User: How does a nanobody hold a surface that is mostly greasy and aromatic, yet has arginines and a glycine-rich loop within reach? The case here is an acylphosphatase from Fusobacterium, and these are the sequences.
Target, acylphosphatase: MTTFHYIISGKVQGVGYRFYVGFRLEKLGVKGLVRNLENGDVELFMQGDEEQVFIGEKYIKMGTPWSKVQNIEKEMVEMKEFSKFNIEY
Starting nanobody: QVQLQESGGGLVQPGGSLRLSCAASGFPASTYAIGWFRQAPGKEREFVAASVAFLGITNYADSVKGRFTISTDNAKNTVYLQMNSLNSGDTAVYYCAAGVPDSKLLSDESQYKYWGQGTQVTVSS

Backbone model:
């Protein structure tokens, strides 16, 4: 399993992003977390196999009907295993 | 442009059933959080049920679990609340509400920006 770190920029706070994307990632079976950053970006960690990460990245890019994703920074990181997918409010 | 219209309220005997409708216009109801709230005379408005149909999410207040069912007809852009086994504690004005689902707690009124005018449900023998 591999862990990826994402910083999502654009109109991504207050638009249902964490709820929608987080629920879909949780249902996909990946582990990690999603949270709002003070600068208006969303931070996301995703831990899963290649297929899960591929599908999960589609959800990250899609966002919600109310969001506008303008940029995504992605980095592979070493982290201890998450126990579940966490949505921080 | 966003509007919600409740219907289906009325007088019903204890143990009876009633189906409320919430017709939405100006937005696709299936993608929003759609909530039902109720307010009895002299009481604070309380959460009853909510859904995000696109995500397959439903949530119910403990007092109505097993008796009430929320559902969505996408073709009619309408959300229903089926109320079974009604008792006098269910007497209230029922409100339909819509908002962007931006909180894990679908019972939180603050995320519902749009509200209907309410429909009266009265349970009496």
């Amino acid at each position: 399993m591999t862990t990826f770190h994402y910083i999502i920029s654009g109109k991504v706070q207050g638009v249902g992003y964490r709820f929608y994307v987080g629920f879909r990632l949780e249902k996909l079976g990946v582990k990690g977390l999603v949270r709002n950053l003070e600068n208006g970006d969303v931070e996301l960690f995703m831990q899963g196999d290649e297929e899960q990460v591929f599908i999960g990245e589609k959800y990250i890019k899609m966002g919600t009907p109310w969001s506008k994703v303008q940029n995504i920074e992605k980095e592979m990181v070493e982290m201890k295993e998450f126990s579940k997918f966490n949505i921080e409010y | 442009q966003v509007q919600l219209q409740e219907s289906g309220g009325g007088l019903v005997q204890p143990g009876g059933s009633l189906r409320l409708s919430c017709a939405a216009s100006g937005f696709p109801a299936s993608t929003y959080a759609i909530g039902w709230f109720r307010q009895a005379p002299g009481k604070e408005r309380e959460f009853v049920a909510a859904s995000v149909a696109f995500l397959g999410i439903t949530n119910y207040a403990d007092s109505v679990k097993g008796r009430f069912t929320i559902s969505t007809d996408n073709a009619k852009n309408t959300v229903y609340l089926q109320m079974n086994s009604l008792n006098s504690g269910d007497t209230a004005v029922y409100y339909c509400a819509a908002g962007v689902p931006d909180s894990k707690l679908l019972s939180d009124e603050s995320q519902y920006k749009y509200w209907g005018q309410g429909t009266q449900v009265t349970v009496s023998s």

Advisor: It has to bury apolar side chains against the aromatics without leaving polar groups stranded, and find partners for the loop's exposed backbone. Numbering here simply runs along each chain. On the target, a helix offers Tyr17, Arg18, Phe19, Tyr20, Phe23 and Arg24, flanked by loops with Gly14 to Gly16, Pro65, Trp66 and Tyr89. In the starting model, the binder's CDR2 covers the helix with Val52, Phe54, Leu55 and Ile57. CDR1 reaches Trp66, and CDR3 spans Phe19, the glycine loop and Tyr89. All of this is computed: structures and rankings alike come from a prediction model's view of the interface, and no experiment has confirmed them.

User: Start in CDR2, with I57T. Does a smaller, more polar side chain suit that position?

Advisor: The variant ranks far worse, so the starting design remains the current lead. Ile57 lies against target Phe19 and Phe23; with Thr57 the model no longer places the binder with confidence. A likely reason is that threonine offers less apolar surface to two phenylalanines.

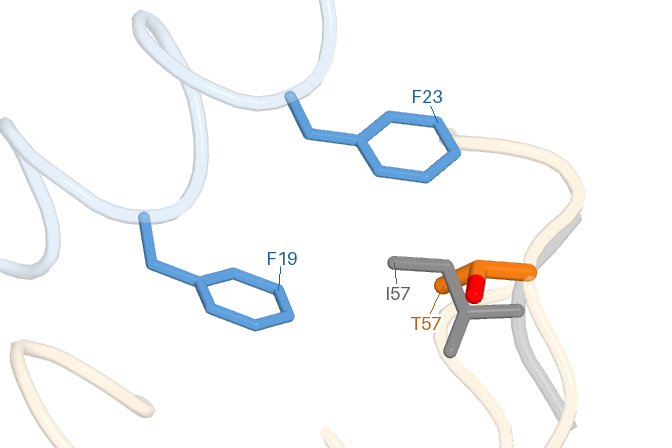
Close-up of I57T, with the old side chain in gray, the new one in orange and target residues Phe19 and Phe23 in blue. Only one of the repeated predictions is pictured each time, with dashes for its possible hydrogen bonds; the discussion ignores those that don't recur across predictions.

User: Next is P101R in CDR3. What happens when a compact ring gives way to a long, charged chain?

Advisor: It is a much poorer predicted binder, and the current lead is unchanged. Pro101 touches target Phe19, Tyr20 and Trp66, whereas Arg101 leaves the model without a dependable placement. The inference is that a bulky positive charge fits badly among those aromatics.

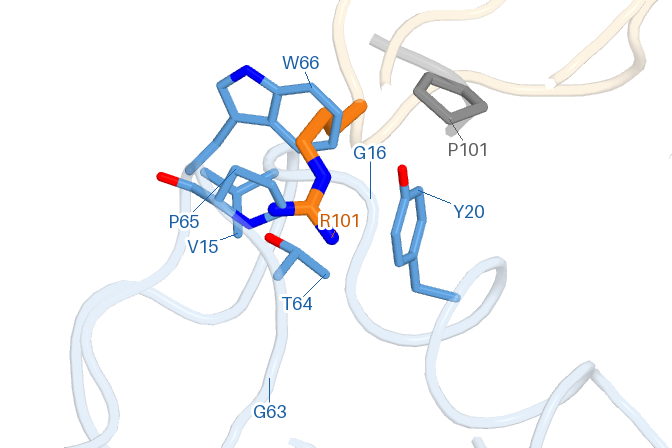
Close-up of P101R laid onto the earlier design's pose, with target residues including Tyr20, Pro65 and Trp66.

User: Back in CDR2, F54V trades an aromatic ring for a small aliphatic group. How does it fare?

Advisor: This variant ranks better and becomes the current lead, so Val54 is carried forward. Phe54 touches target Tyr20, and Val54 still does. Elsewhere, binder Asp102 gains a salt bridge with target Arg18 but loses its contact and hydrogen bond with Gly16, while Pro101 lets go of Trp66. Apparently a small apolar side chain is enough beside Tyr20, though the mixed changes don't fully explain the gain.

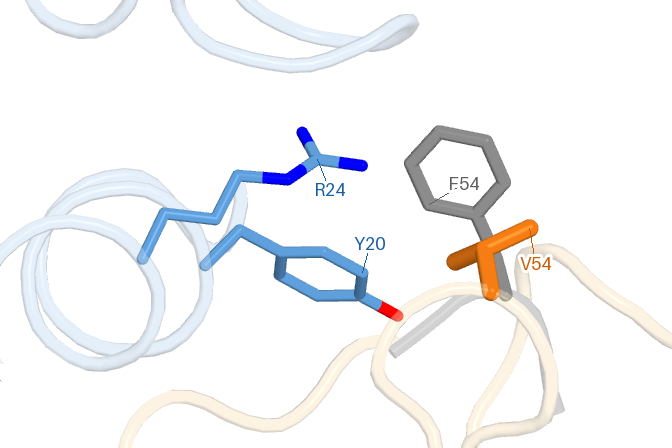
Close-up of F54V, with target residues Tyr20 and Arg24.

User: With Val54 in place, consider K104P in CDR3. Lysine is long and charged, proline short and rigid.

Advisor: The substitution is predicted to stabilize the complex, and Pro104 joins Val54 in the current lead. Lys104 rests against target Tyr89, and Pro104 keeps that contact. Pro101 regains Trp66, and Asp102 returns to the glycine loop, with a hydrogen bond to the backbone of Gly16, but gives up its salt bridge with Arg18. Val52 also loses Tyr20. One plausible reason for the gain is that proline meets the aromatic Tyr89 without bringing a charge.

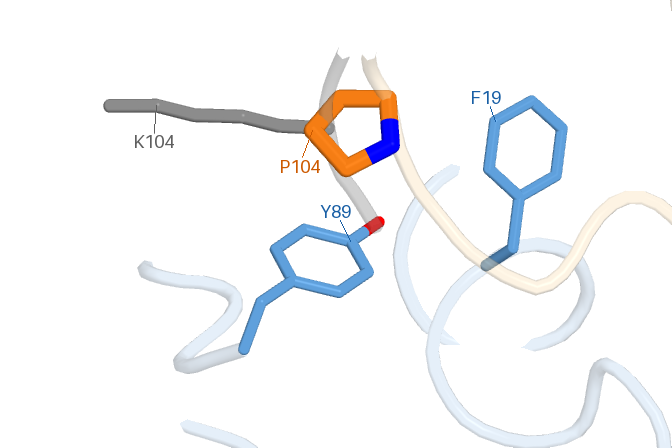
Close-up of K104P, with target residues Phe19 and Tyr89.

User: V100T, also in CDR3, keeps the size roughly constant and adds a hydroxyl. Does that matter?

Advisor: It does: the variant ranks worse, and the current lead stands. Thr100 touches the same target residues as Val100, Val15 and Trp66. The probable cost is a polar group in an apolar contact. Contacts also disappear elsewhere, including those of Val52 and Leu106 with Phe19.

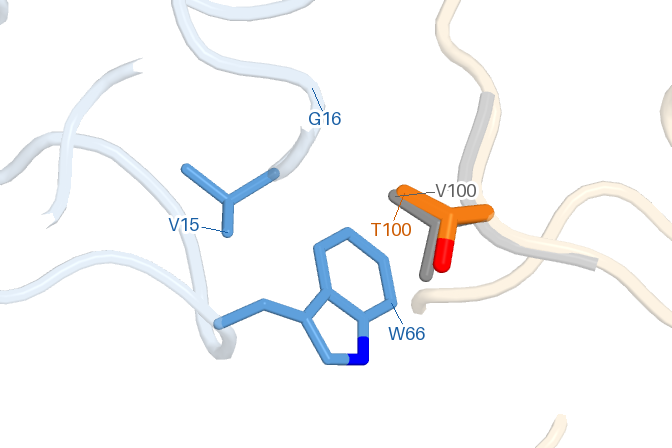
Close-up of V100T, with target residues Val15, Gly16 and Trp66.

User: What of P101V, which stays apolar but gives up the proline ring?

Advisor: It is far less likely to bind, by the model, so Pro101 stays. Proline reaches target Phe19, Tyr20 and Trp66; Val101 keeps only Phe19. Being apolar is evidently not sufficient here, and proline's shape may be what lets it touch all three. Val52 also swaps Phe19 for Tyr20, and Leu106 loses Phe19.

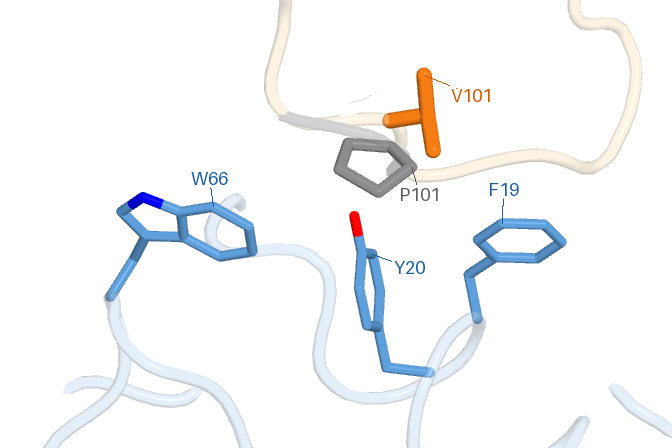
Close-up of P101V, with target residues Phe19, Tyr20 and Trp66.

User: L55I, in CDR2, only moves a branch of the side chain. How much can that change?

Advisor: A great deal: the complex is predicted to be strongly destabilized, and the current lead keeps Leu55. Ile55 still touches target Phe19, Tyr20, Phe23 and Arg24, just as leucine does, so the contact list doesn't account for the size of the drop. A less comfortable fit of the branched shape is a reasonable guess.

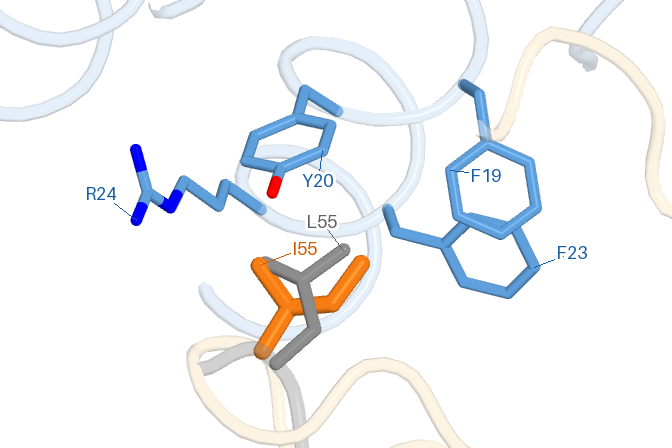
Close-up of L55I, with target residues Phe19, Tyr20, Phe23 and Arg24.

User: D102T removes a negative charge from CDR3, next to the glycine loop. Better or worse?

Advisor: Neither: the variant ranks about level with the current lead, which is kept. Asp102 sits against target Gly14 and Gly16 and hydrogen-bonds to the backbone of Gly16. Thr102 has only loose contact with that area, and Leu106 loses Phe19. The model seems to place little weight on the aspartate's hydrogen bond in this context.

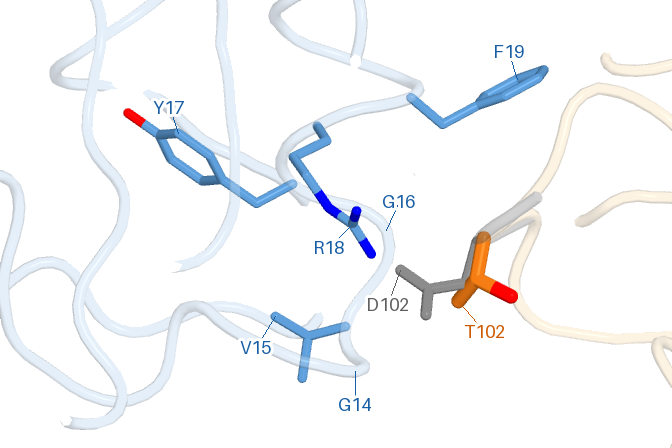
Close-up of D102T, with target residues from Gly14 to Phe19.

User: Returning to position 55, L55K puts a positive charge at the end of a flexible chain. What follows?

Advisor: A far poorer predicted binder, so Leu55 remains. Leucine's neighbors are three target aromatics and Arg24; with Lys55 the model finds no placement it trusts. Lysine's charge is probably unwelcome beside apolar rings and another positive charge.

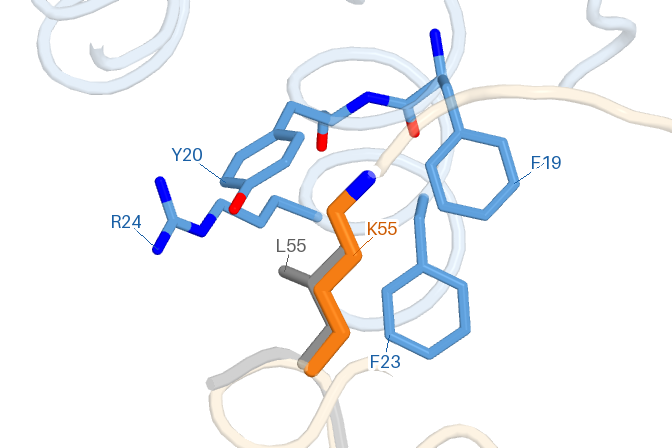
Close-up of L55K laid onto the earlier design's pose, with target residues Phe19, Tyr20, Phe23 and Arg24.

User: In CDR1, T31M exchanges a small polar side chain for a longer, greasier one. Does Trp66 favor it?

Advisor: The prediction says no: this variant ranks worse, and Thr31 is retained. The backbone of residue 31 hydrogen-bonds to target Tyr20 either way. Thr31 touches both Pro65 and Trp66, but Met31 touches only Pro65, and Leu106 loses Phe19. Methionine's extra length may simply fit less well here.

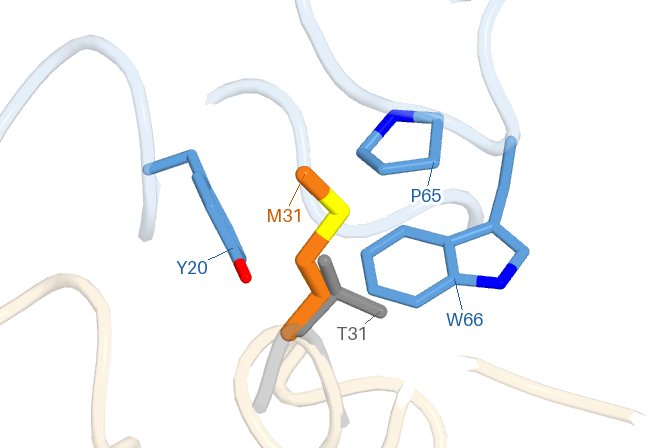
Close-up of T31M, with target residues Tyr20, Pro65 and Trp66.

User: P104Y would put an aromatic ring where the current lead has proline. Can it add useful contacts?

Advisor: It adds contacts, yet it ranks far worse, and Pro104 stays. Proline sits on target Tyr89. Tyr104 instead touches Phe19 and Ile87 and hydrogen-bonds to Glu26, while Asp102 regains its salt bridge with Arg18. In exchange, Asp102 loses its hold on the glycine loop and Pro101 loses Trp66. A likely reading is that the bulky tyrosine shifts CDR3 away from a better arrangement.

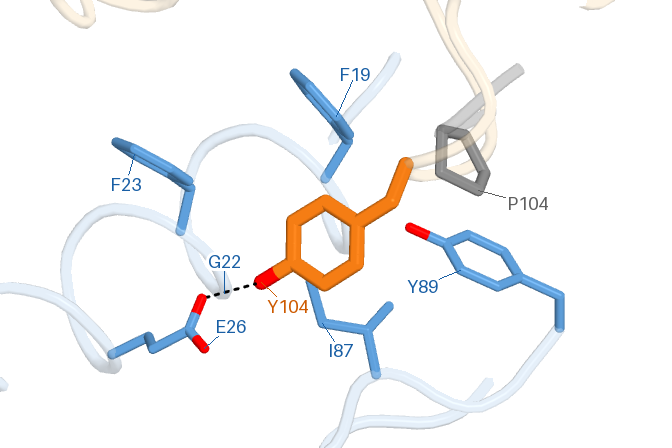
Close-up of P104Y, with target residues including Phe19, Glu26, Ile87 and Tyr89.

User: Position 55 can also be tested with a ring, in L55Y. Would it stack among the aromatics?

Advisor: Not in a way the model trusts: the variant is predicted to be much less stable, and the current lead is unchanged. Leu55 meets Phe19, Tyr20, Phe23 and Arg24, while Tyr55 yields no reliable set of contacts. Tyrosine is probably too large for the space leucine fills.

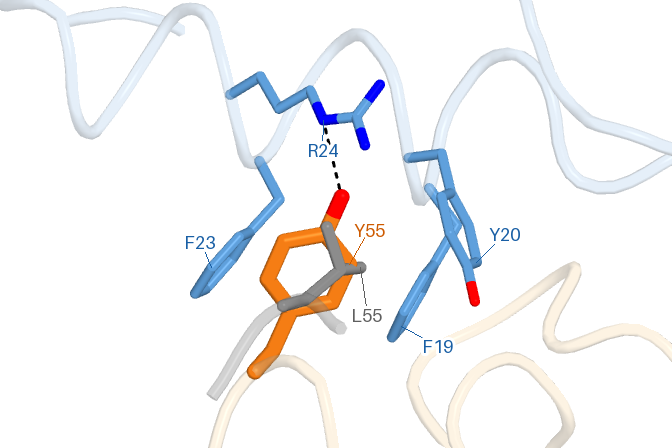
Close-up of L55Y, with target residues Phe19, Tyr20, Phe23 and Arg24.

User: D102E keeps the charge but lengthens the side chain. Is the extra reach felt?

Advisor: Hardly: it ranks about the same, and Asp102 is kept. Aspartate hydrogen-bonds to the backbone of target Gly16; Glu102 does so to the backbones of both Val15 and Gly16, and still touches Gly14. Pro104 gains Phe19 as Leu106 loses it. The extra hydrogen bond brings no clear predicted benefit.

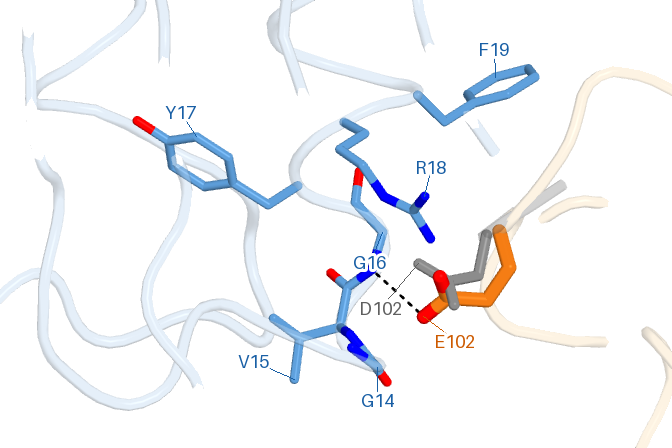
Close-up of D102E, with target residues from Gly14 to Phe19.

User: Next door, S103N swaps one polar side chain for a larger one. Any effect?

Advisor: No appreciable one; the two designs rank about equally, and Ser103 remains. Serine has only marginal contact with target Phe19 and Tyr89, and Asn103 only with Phe19. A side chain so lightly engaged plausibly has little influence.

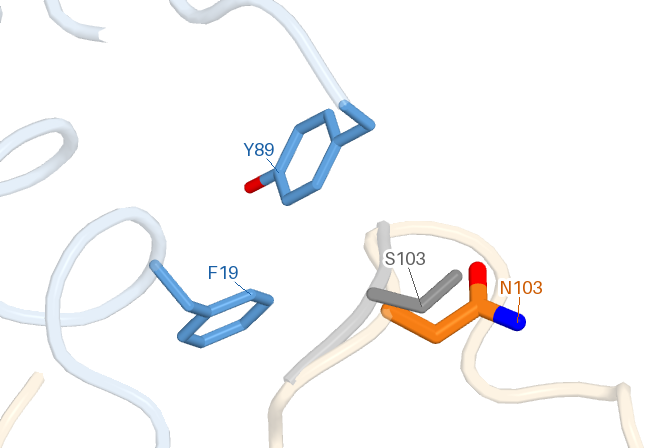
Close-up of S103N, with target residues Phe19 and Tyr89.

User: V52M, in CDR2, offers a longer apolar side chain to the helix. Does it pay?

Advisor: No, it ranks far worse, and Val52 stays. Val52 touches target Phe19, and Met52 reaches both Phe19 and Tyr20. But Pro101 loses Tyr20 and Trp66, and Asp102 loses Gly16. The longer methionine may be crowding Pro101 off Tyr20.

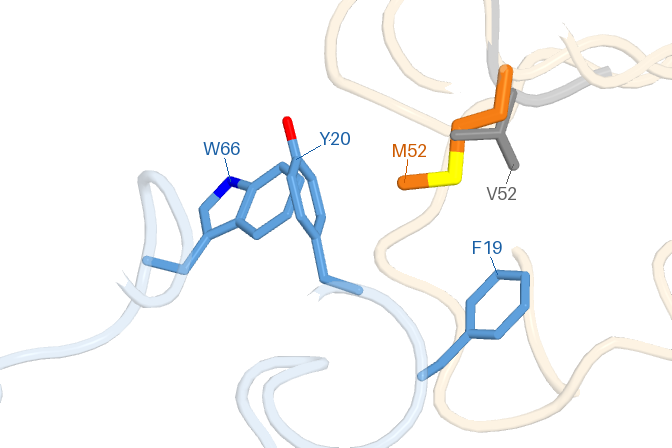
Close-up of V52M, with target residues Phe19, Tyr20 and Trp66.

User: Finally, L106G strips a CDR3 residue of its side chain. What does the model make of that?

Advisor: The variant is a better predicted binder and becomes the current lead. Leu106 touches target Phe19, and Gly106 has no lasting contact of its own. Neighboring Leu105 takes up Phe19, Val52 adds Tyr20, and Asp102 gains a salt bridge with Arg18 while keeping its hydrogen bond to Gly16. Removing the bulk may let the loop settle into this arrangement.

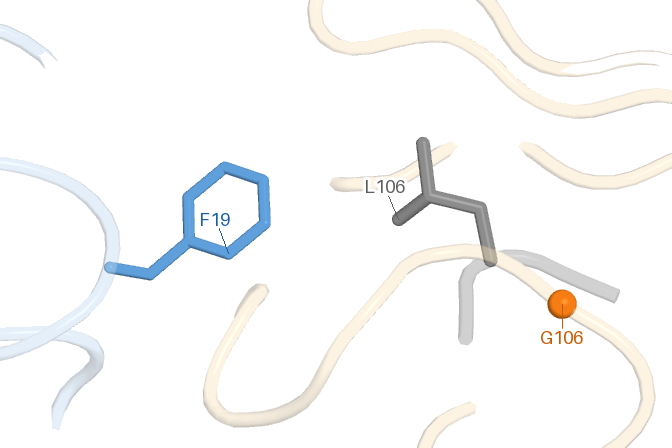
Close-up of L106G, with target residue Phe19.

User: Which design finishes best, and how far has it moved from the start?

Advisor: The best is the last lead, carrying F54V + K104P + L106G, and it ranks far better than the starting design.
Final nanobody: QVQLQESGGGLVQPGGSLRLSCAASGFPASTYAIGWFRQAPGKEREFVAASVAVLGITNYADSVKGRFTISTDNAKNTVYLQMNSLNSGDTAVYYCAAGVPDSPLGSDESQYKYWGQGTQVTVSS

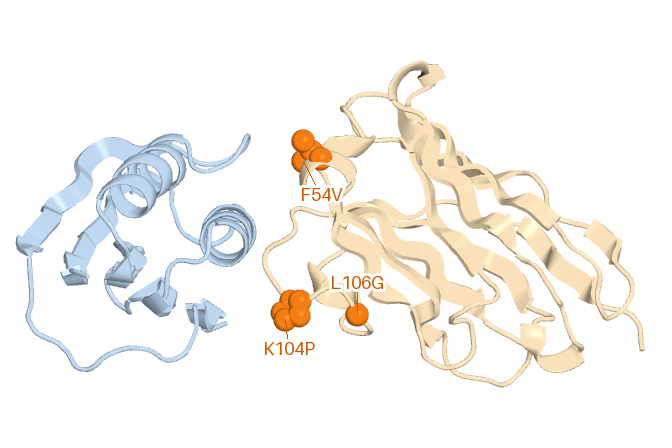
The whole final complex, with the target in pale blue, the binder in pale orange and the side chains that differ from the start as orange spheres.

User: So what does this target want from a binder?

Advisor: The predictions favor a closely fitted apolar core over the helix. Position 55 wants leucine: isoleucine, lysine and tyrosine all rank far worse. Keep valine at 52 rather than methionine, and isoleucine at 57 rather than threonine. At 54, valine serves better than phenylalanine beside Tyr20.

Around Trp66, proline at 101 is strongly preferred to arginine or valine, valine at 100 to threonine, and threonine at 31 to methionine. Near Tyr89, proline at 104 improves on lysine, while tyrosine there is strongly disfavored despite its new contacts. Glycine at 106 helps, perhaps by letting Leu105 meet Phe19.

Positions 102 and 103 look tolerant. Aspartate at 102 can pair with both Arg18 and the Gly16 backbone in the final model, but threonine and glutamate ranked level with it in an earlier lead, so its value remains uncertain. Above all, avoid placing charge or extra bulk among the aromatics, and don't assume that more contacts mean a better predicted binder.